The target is a protein annotated as a carboxylate–amine ligase, possibly just one domain of it. Its binding site is a face of β-strands bordered by loops, and the binder is a 121-residue nanobody.

Target sequence: MKYKLFRSPGDLDKAVRKHELVAVETGKNIDDVADALIRAVRDDLAEMPEYAHCETAAYAPEPVQEHRRVRRYQYEMMGVVYPQYAEKNILIDYGVIEEAE

Starting nanobody: EVQLVESGGGLVQAGGSLRLSCAASGRTSRIIQYGWFRQAPGKERTFVARILPLSDFTYYADSVKGRFTISRDNAKNTVYLQMNSLKPEDTAIYYCAAHDLRNRSGEYNYWGQGTQVTVSS

In silico complex, binder last:
Amino acid sequence: MKYKLFRSPGDLDKAVRKHELVAVETGKNIDDVADALIRAVRDDLAEMPEYAHCETAAYAPEPVQEHRRVRRYQYEMMGVVYPQYAEKNILIDYGVIEEAE
Amino acid sequence: EVQLVESGGGLVQAGGSLRLSCAASGRTSRIIQYGWFRQAPGKERTFVARILPLSDFTYYADSVKGRFTISRDNAKNTVYLQMNSLKPEDTAIYYCAAHDLRNRSGEYNYWGQGTQVTVSS
Repeated sequence: MKYKLFRSPGDLDKAVRKHELVAVETGKNIDDVADALIRAVRDDLAEMPEYAHCETAAYAPEPVQEHRRVRRYQYEMMGVVYPQYAEKNILIDYGVIEEAE
Repeated sequence: EVQLVESGGGLVQAGGSLRLSCAASGRTSRIIQYGWFRQAPGKERTFVARILPLSDFTYYADSVKGRFTISRDNAKNTVYLQMNSLKPEDTAIYYCAAHDLRNRSGEYNYWGQGTQVTVSS
């Protein structure tokens, strides 16, 4: 199975990064590639200069909820940015497309 | 979903210590941040401390640095606030809060009912 990680564009702010392919991982199933995808999200956040001084986290892939399922993504992931002085976190959405080889 | 219950509040003399507990129950696996907030009578609720569950990274308001410590016990699903060198200015209702990953606003979306801390001079 091939797993393509995309940064999904937000619908709220023009400063949100465009929808882009971030990484491609190969494995038997989503659990086999989960750690690699988490690392890819963390690396993507680390390359964003606007957040260079912020603590960040990446969360494991979850199946897209049935009521929010989009035809393209089978899993969703979250990157989180924790600004030092703010109570409000910044959430960056990622989508994962599962493809047969 | 998530329920938060604070405990450990009470009356204490200035210079004393208290430990607050926040028991989290329900679907807590997606909580990305826990925080403590406080509200003095007639004032707005203000930030005290936060902890990130994945990394245990902590952050404190300037007014409590060096005196308060936030921590977690994963086995008990409980967040603590150890308050040392208490001052009358620390008198407030203390609230535990959590941010669930599913709340895309970036804000805390679960709140406890609060526990009263009173510091006498």

Numbering runs sequentially along each chain rather than following an antibody scheme, and both chains have a Tyr59. The target's strands present a hydrophobic patch of Tyr59, Met78, Val80 and Leu91, with acidic residues nearby and a largely polar loop running from Tyr82 to Asn89. All structures and effects on binding here come from computation, not experiment. Each step is made from the best design so far and compared with it.

## Step 1: R50E

Does R50E improve binding to the target?

Prediction: No, it is roughly neutral, and the starting design stays. In CDR2, Arg50 hydrogen-bonds to target Asn89 and the backbone of Pro83 and Ala86, whereas glutamate finds no lasting partner. Binder Gln33 picks up a bond to Asn89, which may partly compensate.

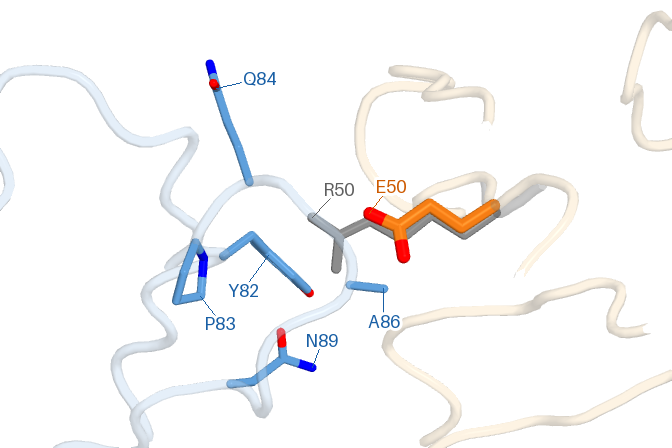
R50E beside target Pro83, Ala86 and Asn89, with the old side chain gray, the new one orange and target residues blue. The close-ups each come from a single predicted structure, whose polar contacts are dashed; the discussion ignores those that don't recur across predictions.

## Step 2: Q33S

Does the nanobody bind better with Q33S?

Prediction: Yes, better, and the change is kept. Gln33 in CDR1 rests against target Tyr82, while the smaller serine only grazes Tyr82 and Asn89. Binder Tyr59 and His99 now pack against those two residues, respectively. Although a salt bridge to target Glu62 is lost, removing bulk may let the neighbours settle closer.

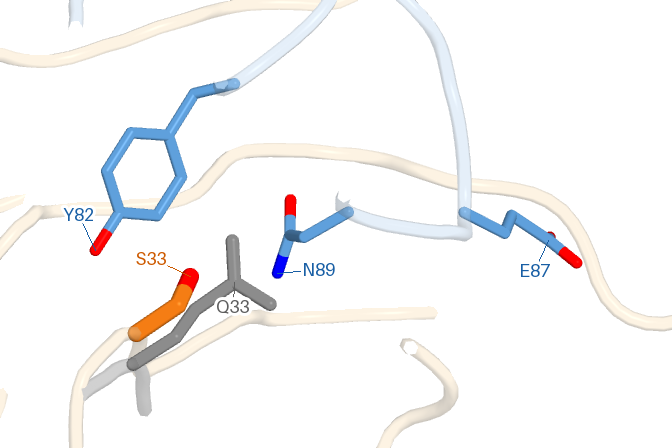
Q33S beside target Tyr82, Glu87 and Asn89.

## Step 3: I32R/S105A

Is the I32R/S105A variant a stronger or weaker binder than the best design so far?

Prediction: Much weaker, with no reliable bound structure. Ile32 in CDR1 had packed against target Tyr59 and Val80, while Ser105 in CDR3 merely brushed target Lys88. Placing a charge on the hydrophobic patch is the likelier problem, though the changes are not tested separately.

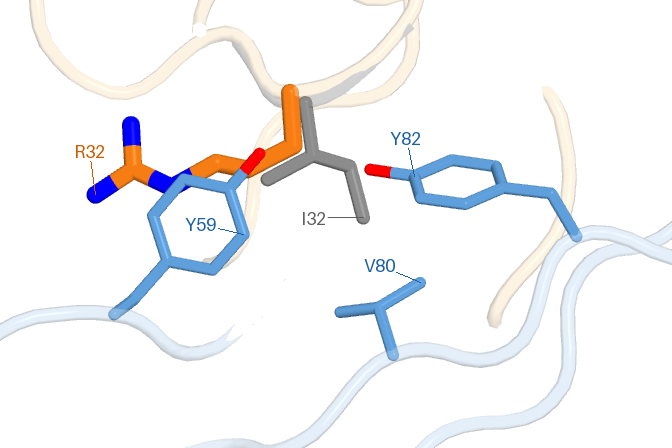
I32R laid onto the earlier design's pose, near target Tyr59, Val80 and Tyr82.

## Step 4: H99Y

Does H99Y make the association with the target less stable?

Prediction: Yes, far less stable. His99 in CDR3 both hydrogen-bonds to target Asn89 and lies against it. The tyrosine variant cannot be placed with confidence, perhaps because its longer side chain cannot reproduce that bond in the available space.

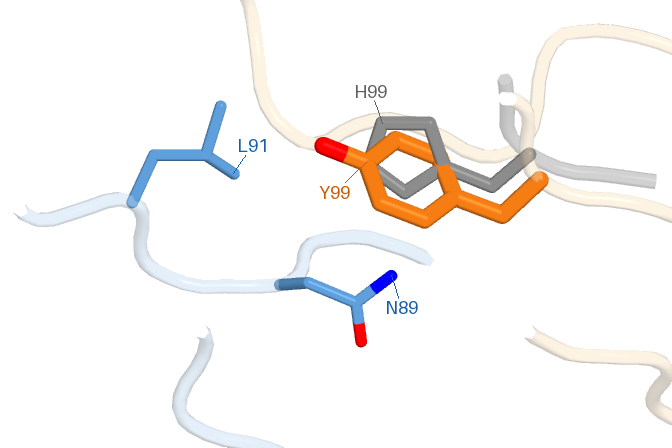
H99Y beside target Asn89 and Leu91.

## Step 5: R50K/H99R

Should we worry that R50K/H99R might harm binding?

Prediction: Yes, binding worsens greatly, and no convincing complex emerges. Binder Arg50 and His99 had both hydrogen-bonded to target Asn89, so two of its partners change at once. Step 4 casts suspicion on losing the histidine, but the lysine's share is not isolated.

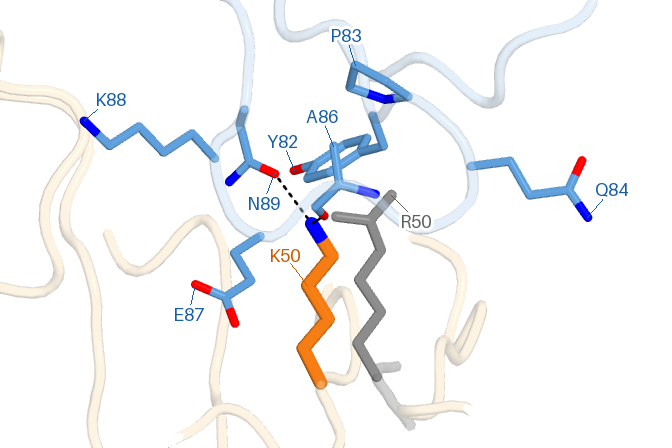
R50K beside the target loop, including Tyr82, Pro83 and Asn89.

## Step 6: Y59W/Y108T

How does Y59W/Y108T affect the thermodynamic favourability of binding?

Prediction: It is essentially unaffected, and the pair is dropped. In CDR2, tryptophan gives up the tyrosine's hydrogen bond to the backbone of target Tyr82 and most of its packing. In CDR3, Thr108 gains a bond to the backbone of target Glu87, a residue that framework Arg45 and Trp111 now also contact. Gains and losses plausibly cancel.

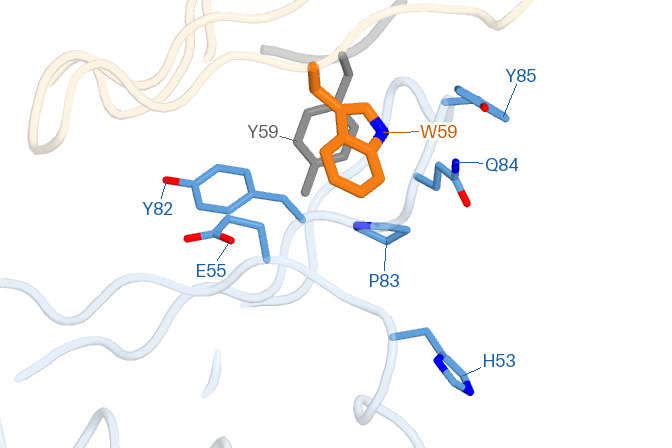
Binder Y59W near target Tyr82, Gln84 and Tyr85.

## Step 7: Y59F/R104S

Does Y59F/R104S improve binding?

Prediction: No, it is about neutral, so neither change is kept. Binder Phe59 lacks the hydroxyl for a hydrogen bond but packs against target Glu55 and Gln84. Serine at CDR3 position 104 loses arginine's salt bridge to target Glu76, while binder Arg30 regains one with Glu62. Neither lost bond appears essential here.

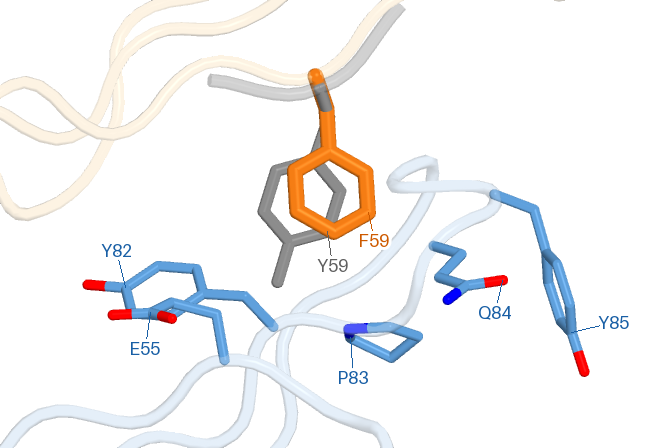
Binder Y59F near target Glu55, Tyr82 and Gln84.

## Step 8: I32Y/E107Q

Does the nanobody bind better with I32Y/E107Q?

Prediction: No, far worse, and its position on the target becomes uncertain. Binder Ile32 had sat on the hydrophobic patch, and Glu107 in CDR3 against target Lys88. Tyrosine may be too bulky for the first spot, while glutamine removes a complementary charge from the second. Either could contribute.

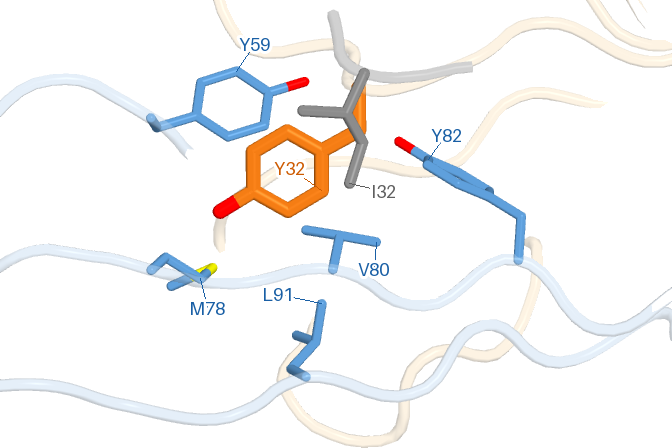
I32Y near target Tyr59, Met78, Val80 and Tyr82.

## Step 9: I32M/L54V

Is the I32M/L54V variant a stronger or weaker binder?

Prediction: Much weaker, without a trustworthy model of the complex. Binder Ile32 and CDR2's Leu54 had both leaned on target Tyr59. The replacements remain hydrophobic, which suggests that side-chain shape matters around this ring as well as greasiness.

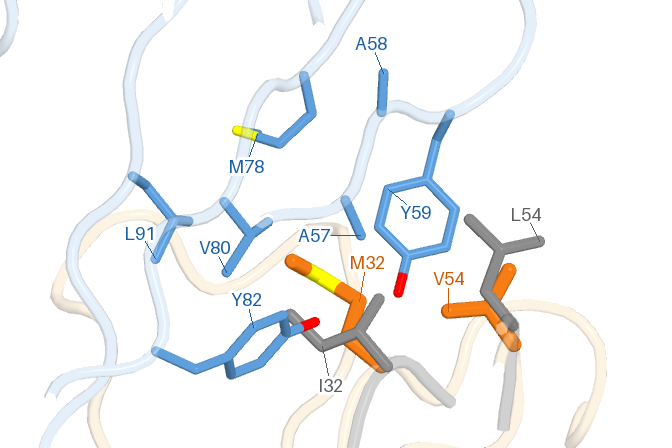
I32M/L54V near target Ala57, Tyr59 and Val80.

## Step 10: L52Y/L101Y

Does L52Y/L101Y make the association less stable?

Prediction: Yes, by a wide margin. Leu52 in CDR2 had contacted target Glu55 and Tyr82, and Leu101 in CDR3 had covered target Tyr59 and Met78. Larger rings may crowd either spot, but there is no dependable bound structure to check.

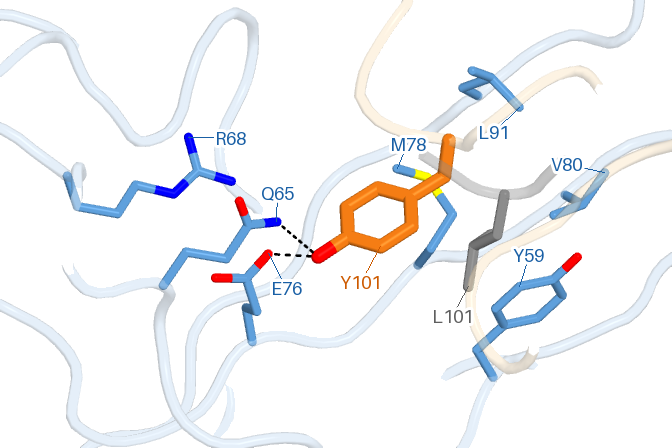
L101Y near target Tyr59, Met78 and Val80.

## Step 11: P53D/F57V

Is there reason to fear that P53D/F57V harms binding?

Prediction: No, it should enhance binding, and both CDR2 changes join Q33S. Pro53 had no consistent contact, whereas aspartate hydrogen-bonds to target Tyr59, whose hydroxyl suits a carboxylate partner. Val57 keeps phenylalanine's contact with target Glu55. The new bond is an appealing explanation, although removing the proline or the bulky ring could also help.

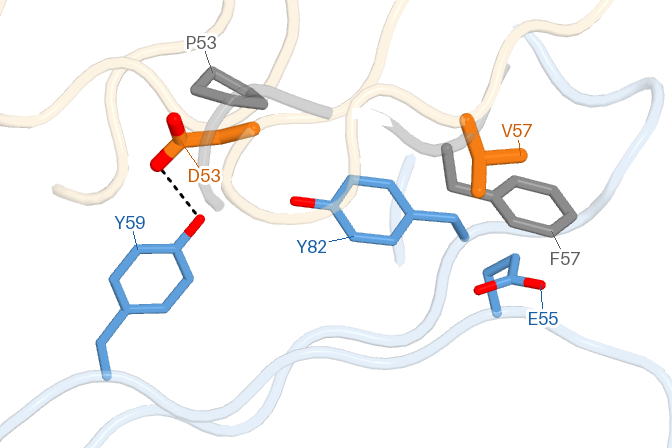
P53D/F57V beside target Glu55, Tyr59 and Tyr82.

## Step 12: R50K/E107Y

What happens to the favourability of binding with R50K/E107Y?

Prediction: It goes up, and both changes are carried forward. Binder Lys50 preserves the bonds to target Asn89 and the Pro83 backbone, and Tyr107 takes over the contact with target Lys88. A ring may offer that lysine's hydrocarbon stem a broader surface. Binder Tyr59 also gains contacts with target Glu55 and Tyr82, and neither change can be credited alone. Lysine's acceptance here points further toward H99R as the trouble in step 5.

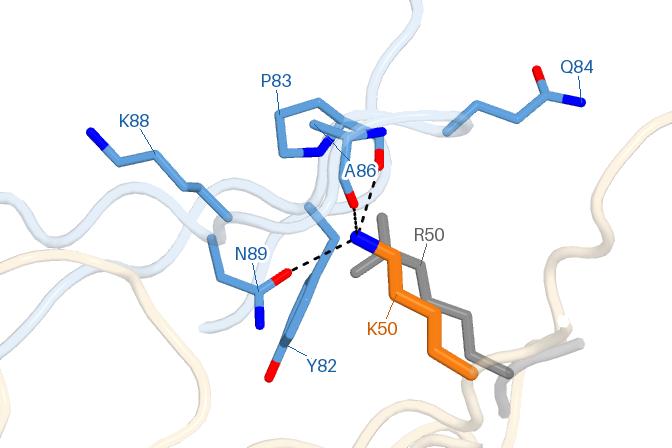
R50K beside target Pro83, Ala86 and Asn89.

## Step 13: L54I/H99L

Does L54I/H99L improve binding?

Prediction: No, it makes binding far worse. Binder Ile54 still meets target Tyr59 and adds Ala57. Leu99 lies against target Asn89 but cannot hydrogen-bond through its side chain, and binder Tyr108 loses its bond to Asn89 too. Together with steps 4 and 5, this suggests that position 99 needs both histidine's size and its polarity.

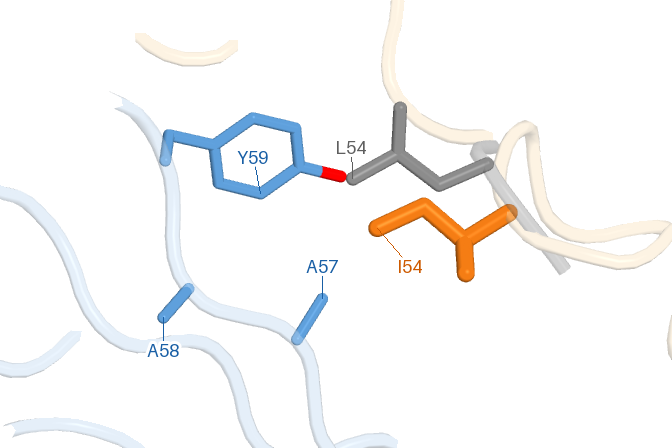
L54I beside target Ala57, Ala58 and Tyr59.

## Step 14: L52I/N103H

Does the nanobody bind better with L52I/N103H?

Prediction: No, worse. Binder Ile52 touches target Glu55 and Tyr82 just as leucine did, and CDR3 position 103 only skims target Leu91 with either side chain. The contacts do not explain this loss.

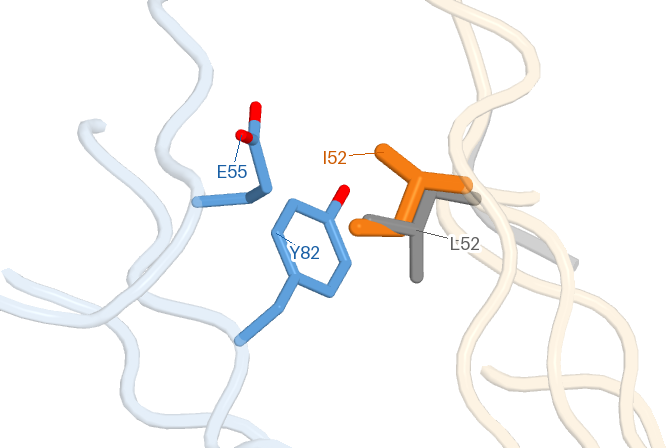
L52I beside target Glu55 and Tyr82.

## Step 15: L52V/L101T

Is the L52V/L101T variant stronger or weaker than the best design so far?

Prediction: Weaker. Binder Val52 keeps target Tyr82 but loses Glu55, and Thr101 keeps target Met78 but loses Tyr59. The shorter side chains seem to sacrifice packing that new hydrogen bonds elsewhere do not repay.

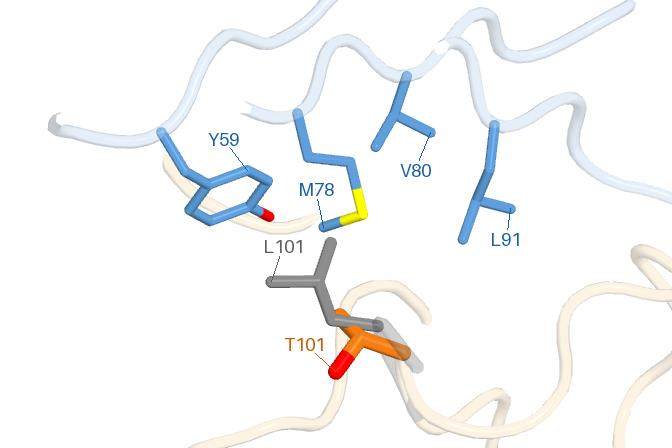
L101T near target Tyr59, Met78, Val80 and Leu91.

## Step 16: R30P/L54Q

Does R30P/L54Q make the association less stable?

Prediction: No, it becomes more stable, and both changes are kept. In CDR1, Arg30 has no persistent partner by this stage, while proline sits against target Tyr59. Binder Gln54 retains leucine's contact with that ring and adds a hydrogen bond to the backbone of target Ala58. The extra packing, the new bond or both may account for the gain.

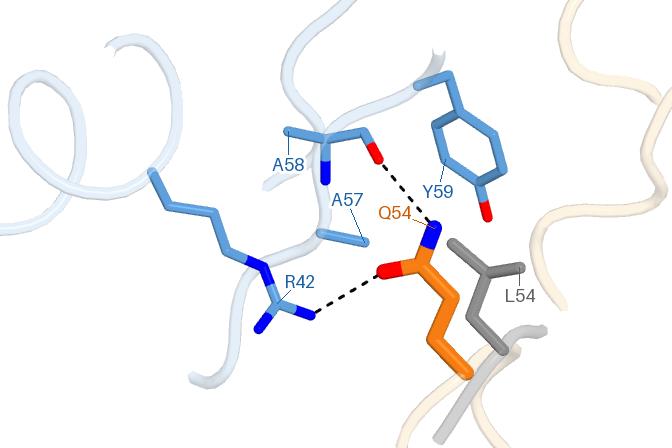
L54Q near target Arg42, Ala58 and Tyr59.

## Step 17: K50S/G106S

Should we be concerned that K50S/G106S could spoil binding?

Prediction: Yes, binding is expected to worsen. Binder Ser50 loses lysine's bonds to target Pro83, Ala86 and Asn89. In CDR3, Ser106 keeps the backbone-to-backbone bond with Asn89 and adds contact with target Lys88. Shorter reach at position 50 may matter, but R50E shed similar bonds without penalty, so losing glycine's flexibility is also a candidate.

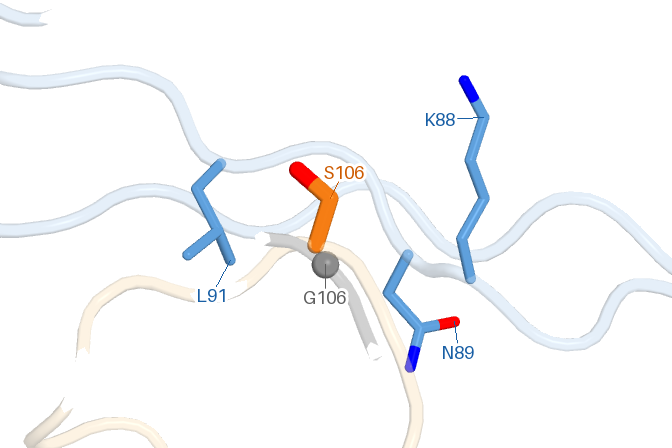
G106S beside target Lys88, Asn89 and Leu91.

## Step 18: L52N/R104T

How is the favourability of binding affected by L52N/R104T?

Prediction: It goes down. Binder Asn52 keeps target Tyr82 but no longer packs against Glu55. Thr104 forfeits salt bridges to target Glu76 and Asp93, though it also removes a positive charge from near Arg68. Since R104S was tolerated in step 7 and every variant lacking Leu52 fares worse, the leucine may be the larger loss.

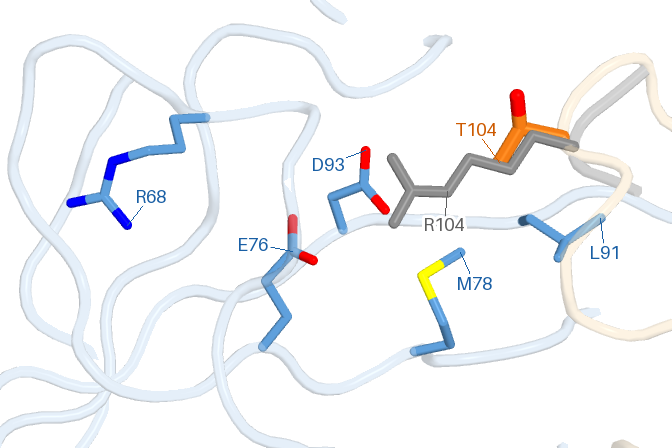
R104T near target Arg68, Glu76, Met78 and Asp93.

## The resulting design

The best design overall comes from step 16 and carries R30P/Q33S/R50K/P53D/L54Q/F57V/E107Y. It is predicted to bind far better than the starting nanobody, with a confidently modelled interface.

Final sequence: EVQLVESGGGLVQAGGSLRLSCAASGRTSPIISYGWFRQAPGKERTFVAKILDQSDVTYYADSVKGRFTISRDNAKNTVYLQMNSLKPEDTAIYYCAAHDLRNRSGYYNYWGQGTQVTVSS

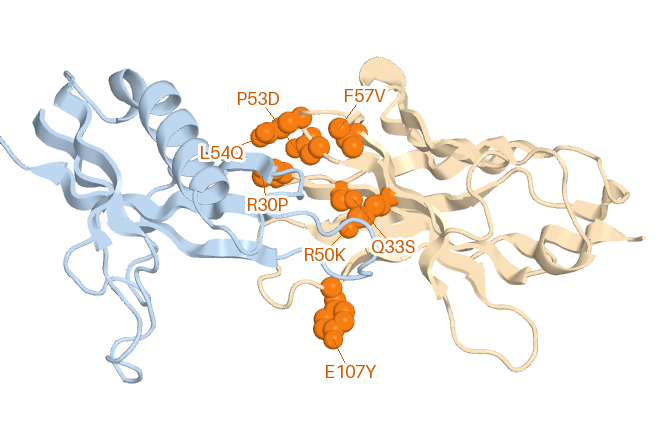
The whole final complex, with the target pale blue, the binder pale orange and side chains that differ from the start as orange spheres.

## What this target wants

On the target's hydrophobic patch, the predictions favour closely fitting aliphatic side chains, namely binder Ile32 and Leu101, with Leu52 against nearby target Tyr82. Around target Tyr59 they favour packing combined with hydrogen bonds, supplied by binder Pro30, Asp53 and Gln54, although each arrived alongside another change.

Along the target's loop, Asn89 is the hub. The favoured binder meets it with His99, the backbone of Gly106 and a long hydrogen-bond donor such as Lys50, while keeping position 33 small and laying Tyr107 against target Lys88. Binder Tyr59 and Arg104 add contacts but appear more negotiable.

The predictions argue most consistently against replacing binder His99 or Ile32, and against enlarging, shortening or rebranching the leucines at 52 and 101. Most of that evidence comes from paired changes, but it suggests preserving the fit of this core and seeking gains around its edge.